The target is a head-tail adaptor protein from Mycetocola.

Target sequence: MTRRVSETADWFRFVSGGEDPHGQPIGSFAPAAPLPVLAVEEMTSTQPRTPGHDRLIRTATVYVPADSELSVHDRVSLRGRTYAVESEPRSWWHPSMGPMGMVVDLRHVQG

Starting minibinder sequence: SSREEFKKQKDLLESLADKFYEYEKKKSSKEIEKLKNKYKKALSKAEIDLEEAEEFIKEFERLKNQ

The two are predicted to dock like this:
């Protein structure tokens, strides 16, 4: 039985840099840091619009280690695509083991 | 499907955690504790898939019966 190696993604932490003259948040992304990924579920759907102009919407759900520091606004590069963290990561906890990991919902971003 | 495999892996990992929980209510074993710590380490590094989870369960069952 061949053991599979877990996948490693690139994590780009959002760093707030204050506000622009109009009061809008500004920021940048920290350099890529490795993010171990326990499991990956990728999904693709279509967004209907005018005939012949459907667009693909890609999302992913990933399990990451419990001590991961992902938050909303961060980005994750995985399997050749860049995703934005869509919502606050959810804790996956067990009374015997304590934290087992976190579940993170991702949405593909252009650019 | 990817969704079914994702759920299957999560359920399998939780079932192993349940096995440690139920065992530890009644017994203490250095070998079981060592296996549990190895499992925790694998989880923290995301170095565990379906085949590895099944191997941990097999080892748990072997140690439980000694």

All structures and binding effects here are model predictions, and experiments might show otherwise.

Q: What would you expect if A17H/E51W were applied to the binder?

A: Expect much weaker predicted binding. A17, on the binder's first helix, rests against the target's H94 and M100, while E51, on the third, only grazes the target's N-terminus. The variant has no reliable placement on the target. Histidine may crowd a spot that suits alanine, but either edit could be responsible. The starting design remains the parent sequence.

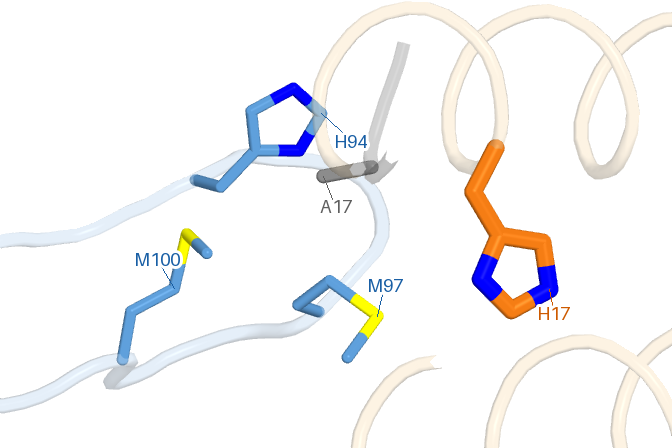
A17H is overlaid on the earlier pose near the target's H94, M97 and M100, with the old side chain gray, the new one orange and target residues blue. These views use one predicted model apiece and draw its polar contacts as dashes; a bond that most other predictions lack is treated as absent in the text.

Q: Is Y21F predicted to be beneficial, detrimental or neutral?

A: Detrimental, so it is dropped. The binder's Y21 lies against the target's H94 and S96, and with phenylalanine the binding mode becomes uncertain. Only a hydroxyl is removed, which suggests that this polar patch prefers a polar ring tip, although no hydrogen bond from it is seen.

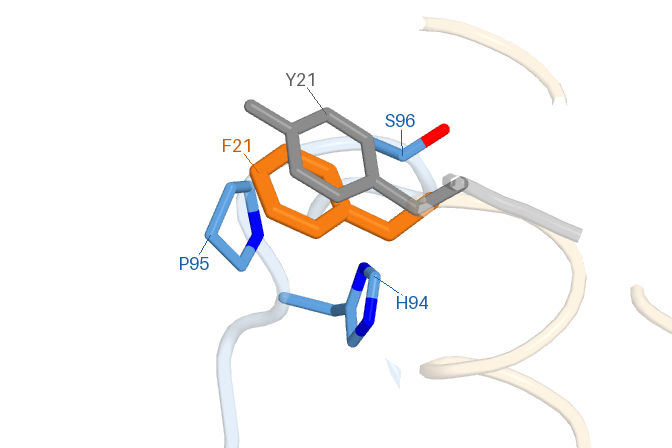
Y21F is shown with the target's H94, P95 and S96.

Q: How does predicted affinity change with E14A?

A: It falls, and E14 stays. This first-helix glutamate both hydrogen-bonds to the target's W92 and leans against it. Alanine cannot form that bond and offers little surface, which may be why no dependable complex emerges.

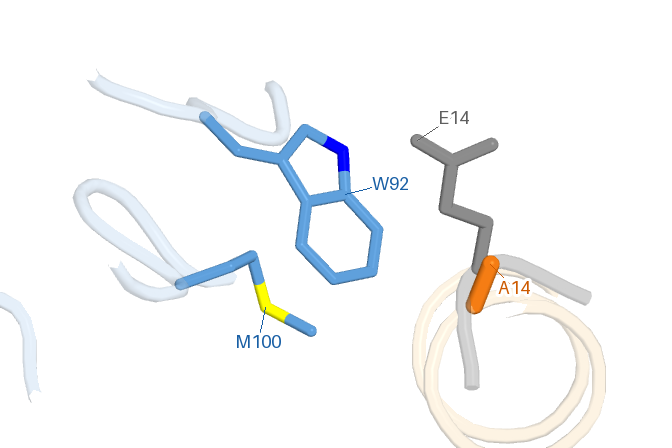
E14A is shown with the target's W92 and M100.

Q: What would you expect from E14W/L50I?

A: Expect stronger binding in the model. W14 gives up the hydrogen bond but spreads across the target's W92, W93, H94 and M100, a largely aromatic patch suited to a broad ring. Position 50, on the third helix, makes no lasting target contact with either residue. Elsewhere, the binder's Q9 gains a hydrogen bond to the backbone of the target's L38, and its Y39 and A46 reach the target's M100 and P65, respectively. The contacts point toward W14, but this step cannot separate the edits. Both enter the parent sequence.

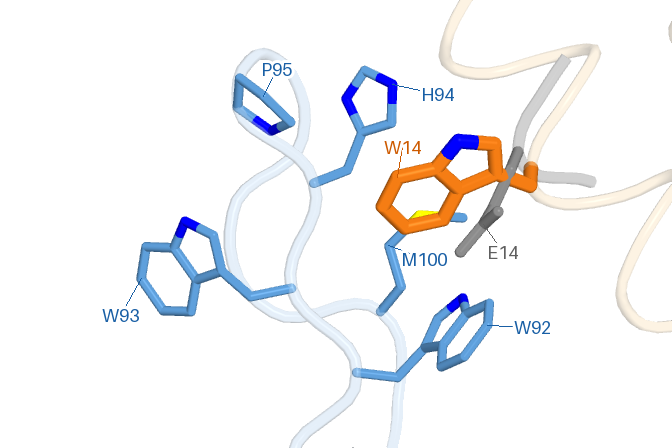
E14W is shown with the target's W92, W93, H94, P95 and M100.

Q: Which label fits the prediction for W14F: beneficial, detrimental or neutral?

A: Detrimental. Phenylalanine still meets the target's W92, H94 and M100 but no longer reaches W93, and the binder's Y39 loses touch with M100. The smaller ring seems to cover this patch less well, so W14 is kept.

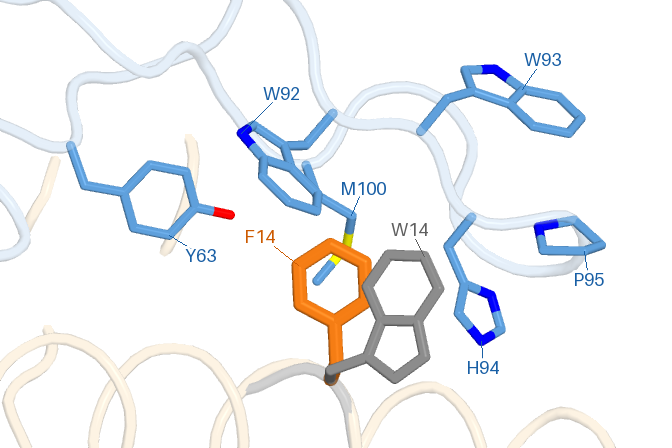
W14F is shown with the target's Y63, W92, W93, H94 and M100.

Q: What happens to predicted affinity with Y21F/L43Y?

A: It falls, and neither edit is kept. The binder's Y21 sits against the target's H94 and S96, and its second-helix L43 against M100. The variant cannot be positioned with any certainty. Y21F was unfavorable alone, so we cannot tell whether the bulkier Y43 adds harm.

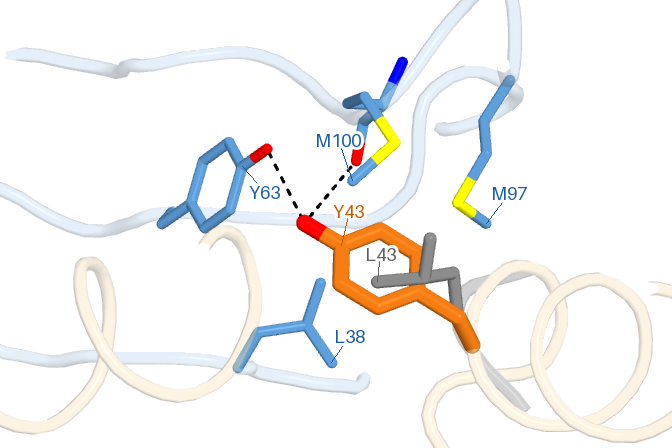
L43Y is shown with the target's L38, Y63, M97 and M100.

Q: What would you expect if the binder received K10V?

A: Expect binding to strengthen, as modelled. In the parent sequence, K10 on the first helix touches the target's W92. Valine touches both W92 and Y63, although the binder's Y39 loses its contact with the target's M100. A compact, uncharged side chain plausibly fits against these rings better than a long, charged one. V10 is carried forward.

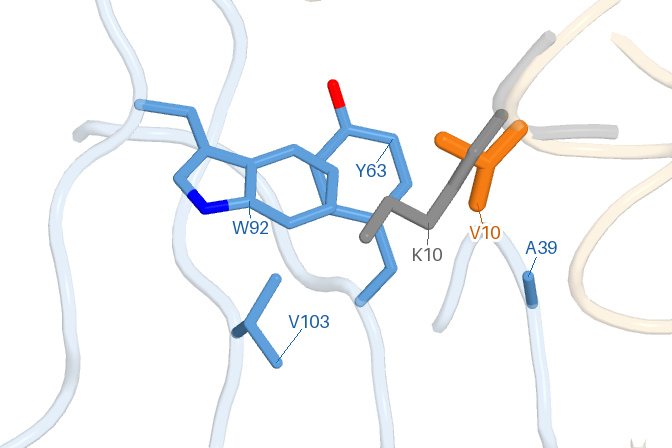
K10V is shown with the target's A39, Y63, W92 and V103.

Q: Would you label the predicted effect of W14H/K40W beneficial, detrimental or neutral?

A: Strongly detrimental, and the pair is discarded. The binder's W14 covers the target's W92, H94 and M100, while its second-helix K40 lies along M97. No trustworthy pose remains. Histidine offers less nonpolar surface and tryptophan may be too bulky at 40, but the effects are confounded.

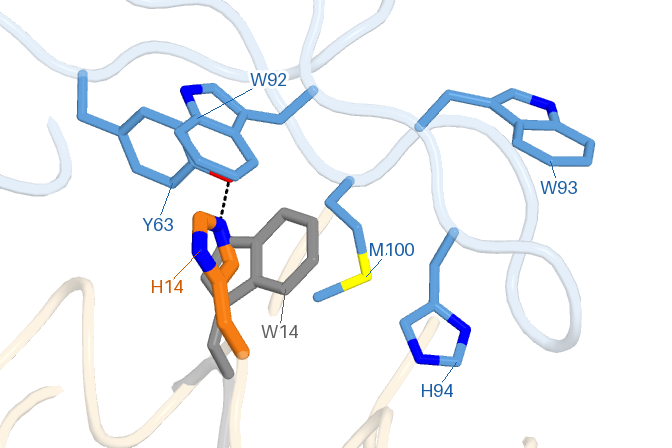
W14H is shown with the target's Y63, W92, W93, H94 and M100.

Q: How does predicted affinity respond to F20K/D49Q?

A: It drops sharply, leaving the parent sequence unchanged. The binder's F20, on the first helix, only brushes the target's S96, and D49, in the loop before the third helix, has no persistent target contact in this parent sequence. The variant has no convincing placement, which such sparse contacts do not explain.

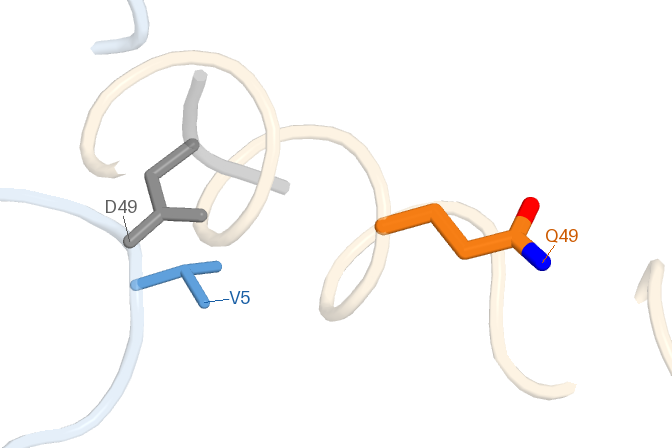
D49Q is overlaid on the earlier pose near the target's V5.

Q: What would you expect from W14E?

A: Expect far weaker predicted binding, so W14 stays. Removing the ring that spans the target's W92, H94 and M100 leaves the complex poorly defined. Glutamate held this position at the start, but the binder now carries V10 and I50, so its value may depend on the surrounding sequence.

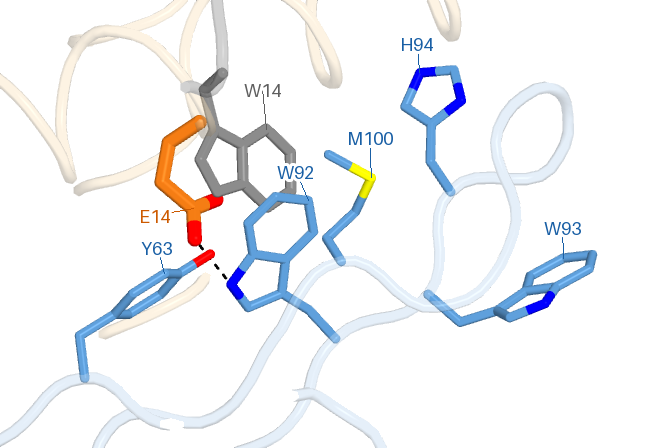
W14E is shown with the target's Y63, W92, W93, H94 and M100.

Q: Choose a predicted label for D49R: beneficial, detrimental or neutral.

A: Detrimental, by a wide margin, and it is set aside. The binder's D49 has no stable target contact here, yet with arginine the model finds no clear binding mode. In the starting design, D49 hydrogen-bonded to the backbone of the target's R4, so a positive charge may be unwelcome nearby. Aspartate might also help start the third helix.

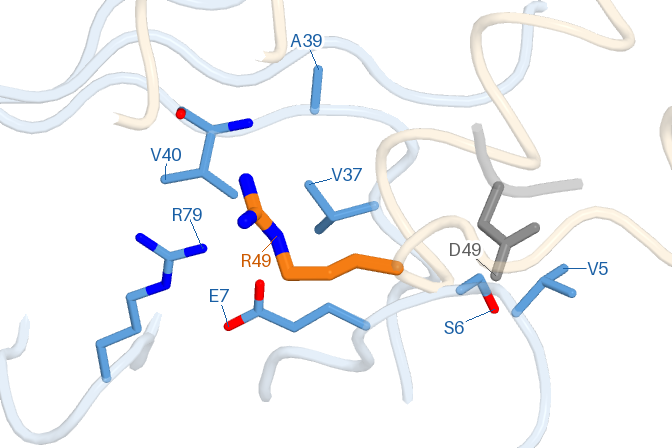
D49R is overlaid on the earlier pose near the target's V5, S6, E7, V37, A39, V40 and R79.

Q: Describe the change in predicted affinity from Q9F.

A: Predicted affinity rises. On the binder's first helix, Q9 touches the target's A39, whereas phenylalanine lies against both L38 and A39. This nonpolar stretch of strand probably suits a hydrophobic ring better than an amide. F9 joins the parent sequence.

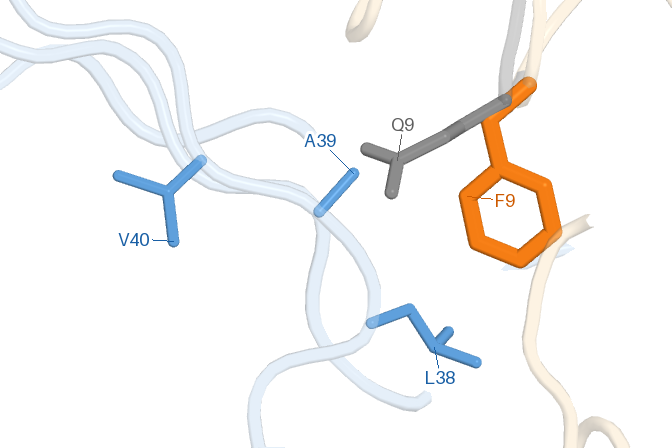
Q9F is shown with the target's L38, A39 and V40.

Q: What would you expect if D49A were applied?

A: Expect a large loss in predicted binding. In the current parent sequence, the binder's D49 forms a salt bridge with the target's R4. Alanine cannot, and the pose becomes unreliable. Since D49R was also harmful when that bridge was absent, aspartate may serve the binder's loop as well. It is retained.

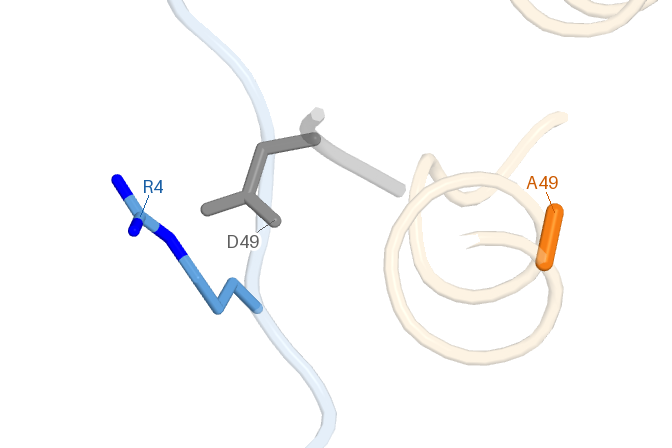
D49A is overlaid on the earlier pose beside the target's R4.

Q: Does V10L/K36F come out beneficial, detrimental or neutral in the model?

A: Markedly detrimental, so both edits are left behind. The binder's V10 nestles against the target's Y63 and W92. Its K36, on the second helix, hydrogen-bonds to the side chain and backbone of the target's S96 and runs alongside M97. The variant finds no settled position. Phenylalanine cannot supply those bonds and leucine may fit differently, but neither is tested alone.

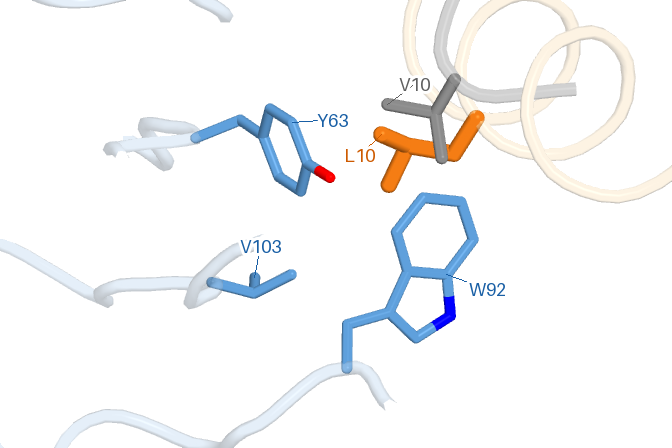
V10L is shown with the target's Y63, W92 and V103.

Q: Where does predicted affinity go with D18E/K40L?

A: Steeply down, and the parent sequence stands. On the binder's first helix, E18 preserves the hydrogen bond that D18 made to the target's H94 and adds close packing there. L40, like K40, touches the target's M97. The binder's F20 and Y39 gain contacts with the target's M97 and M100, respectively, while its S2 loses a hydrogen bond to the backbone of the target's E42, and its A46 leaves the target's P65. These modest shifts do not account for so large a drop.

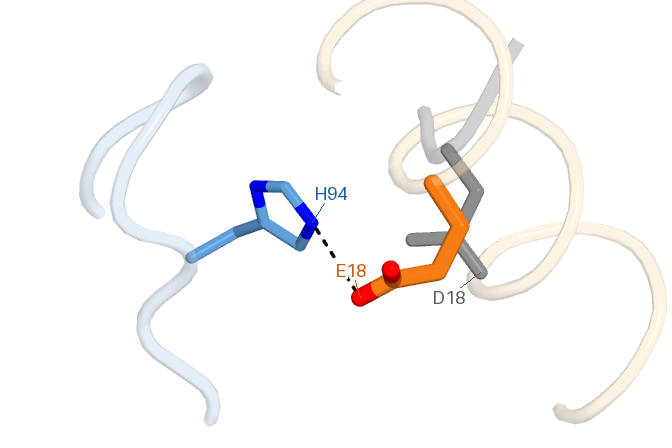
D18E is shown with the target's H94.

Q: What would you expect from E51D?

A: Expect roughly unchanged predicted binding. The binder's E51 has no regular partner on the target, while the shorter aspartate forms a salt bridge with the target's R4. That pairing brings no clear benefit, perhaps because the binder's D49 already engages R4 in the parent sequence. E51 stays.

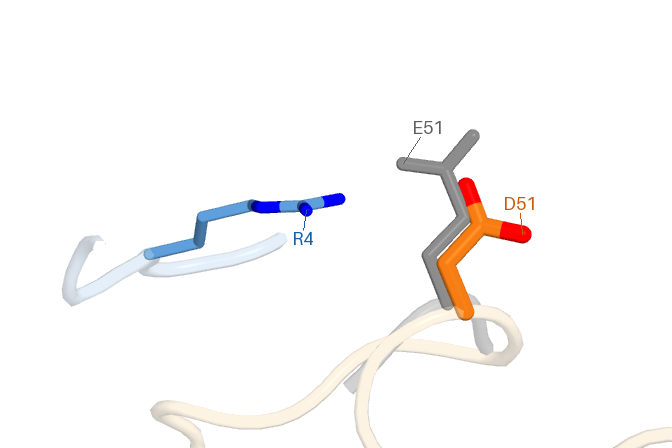
E51D is shown with the target's R4.

Q: Is the predicted effect of W14E/Y39F beneficial, detrimental or neutral?

A: Beneficial, and both edits are adopted. E14 trades tryptophan's contacts with the target's H94 and M100 for a hydrogen bond to W92, still resting against that ring. On the second helix, Y39 touched the target's M97, while F39 meets both M97 and M100, a good chemical match for a nonpolar ring. The binder's L13 also gains contact with the target's W92, though its F6 leaves the target's T61 and V62, and its S2 loses the bond to the target's E42.

W14E alone was very unfavorable before F9 arrived. F39 may compensate by covering the target's M100, but F9 could also matter, and Y39F is never tested by itself.

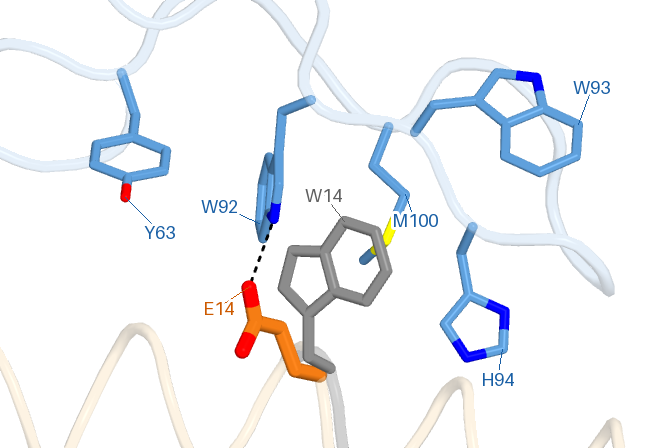
W14E is shown with the target's Y63, W92, W93, H94 and M100.

The best design overall carries Q9F/K10V/Y39F/L50I, with position 14 back at glutamate. It is predicted to bind far better than the starting design, with a well-defined interface.

Final sequence: SSREEFKKFVDLLESLADKFYEYEKKKSSKEIEKLKNKFKKALSKAEIDIEEAEEFIKEFERLKNQ

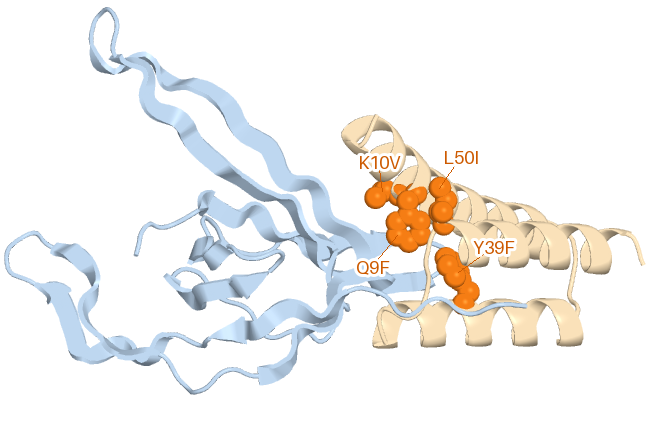
The final complex shows the target in pale blue and the binder in pale orange, with side chains that differ from the start as orange spheres.

What does this target want from a binder? The predictions favor nonpolar side chains over its strands and methionines. The binder's F6, F9 and V10 cover the target's A39 to E41 and Y63, with a ring preferred at 9 and a compact residue at 10. Its L13 meets the target's W92, while its A17, F39, K40 and L43 surround the target's M97 and M100. Position 14 depends on context: tryptophan outperforms phenylalanine and glutamate in earlier backgrounds, but glutamate bonded to the target's W92 does well alongside F9 and F39.

Around this core, the predictions favor polar partners: the binder's D18 for the target's H94, Y21 beside H94 to S96, K36 for S96, R3 for E41 and D49 for R4. They disfavor alanine at 14, removing the hydroxyl at 21 and replacing the aspartate at 49. Added bulk at 17, 40 or 43 and loss of lysine at 36 are also suspect, though these appear only in paired edits.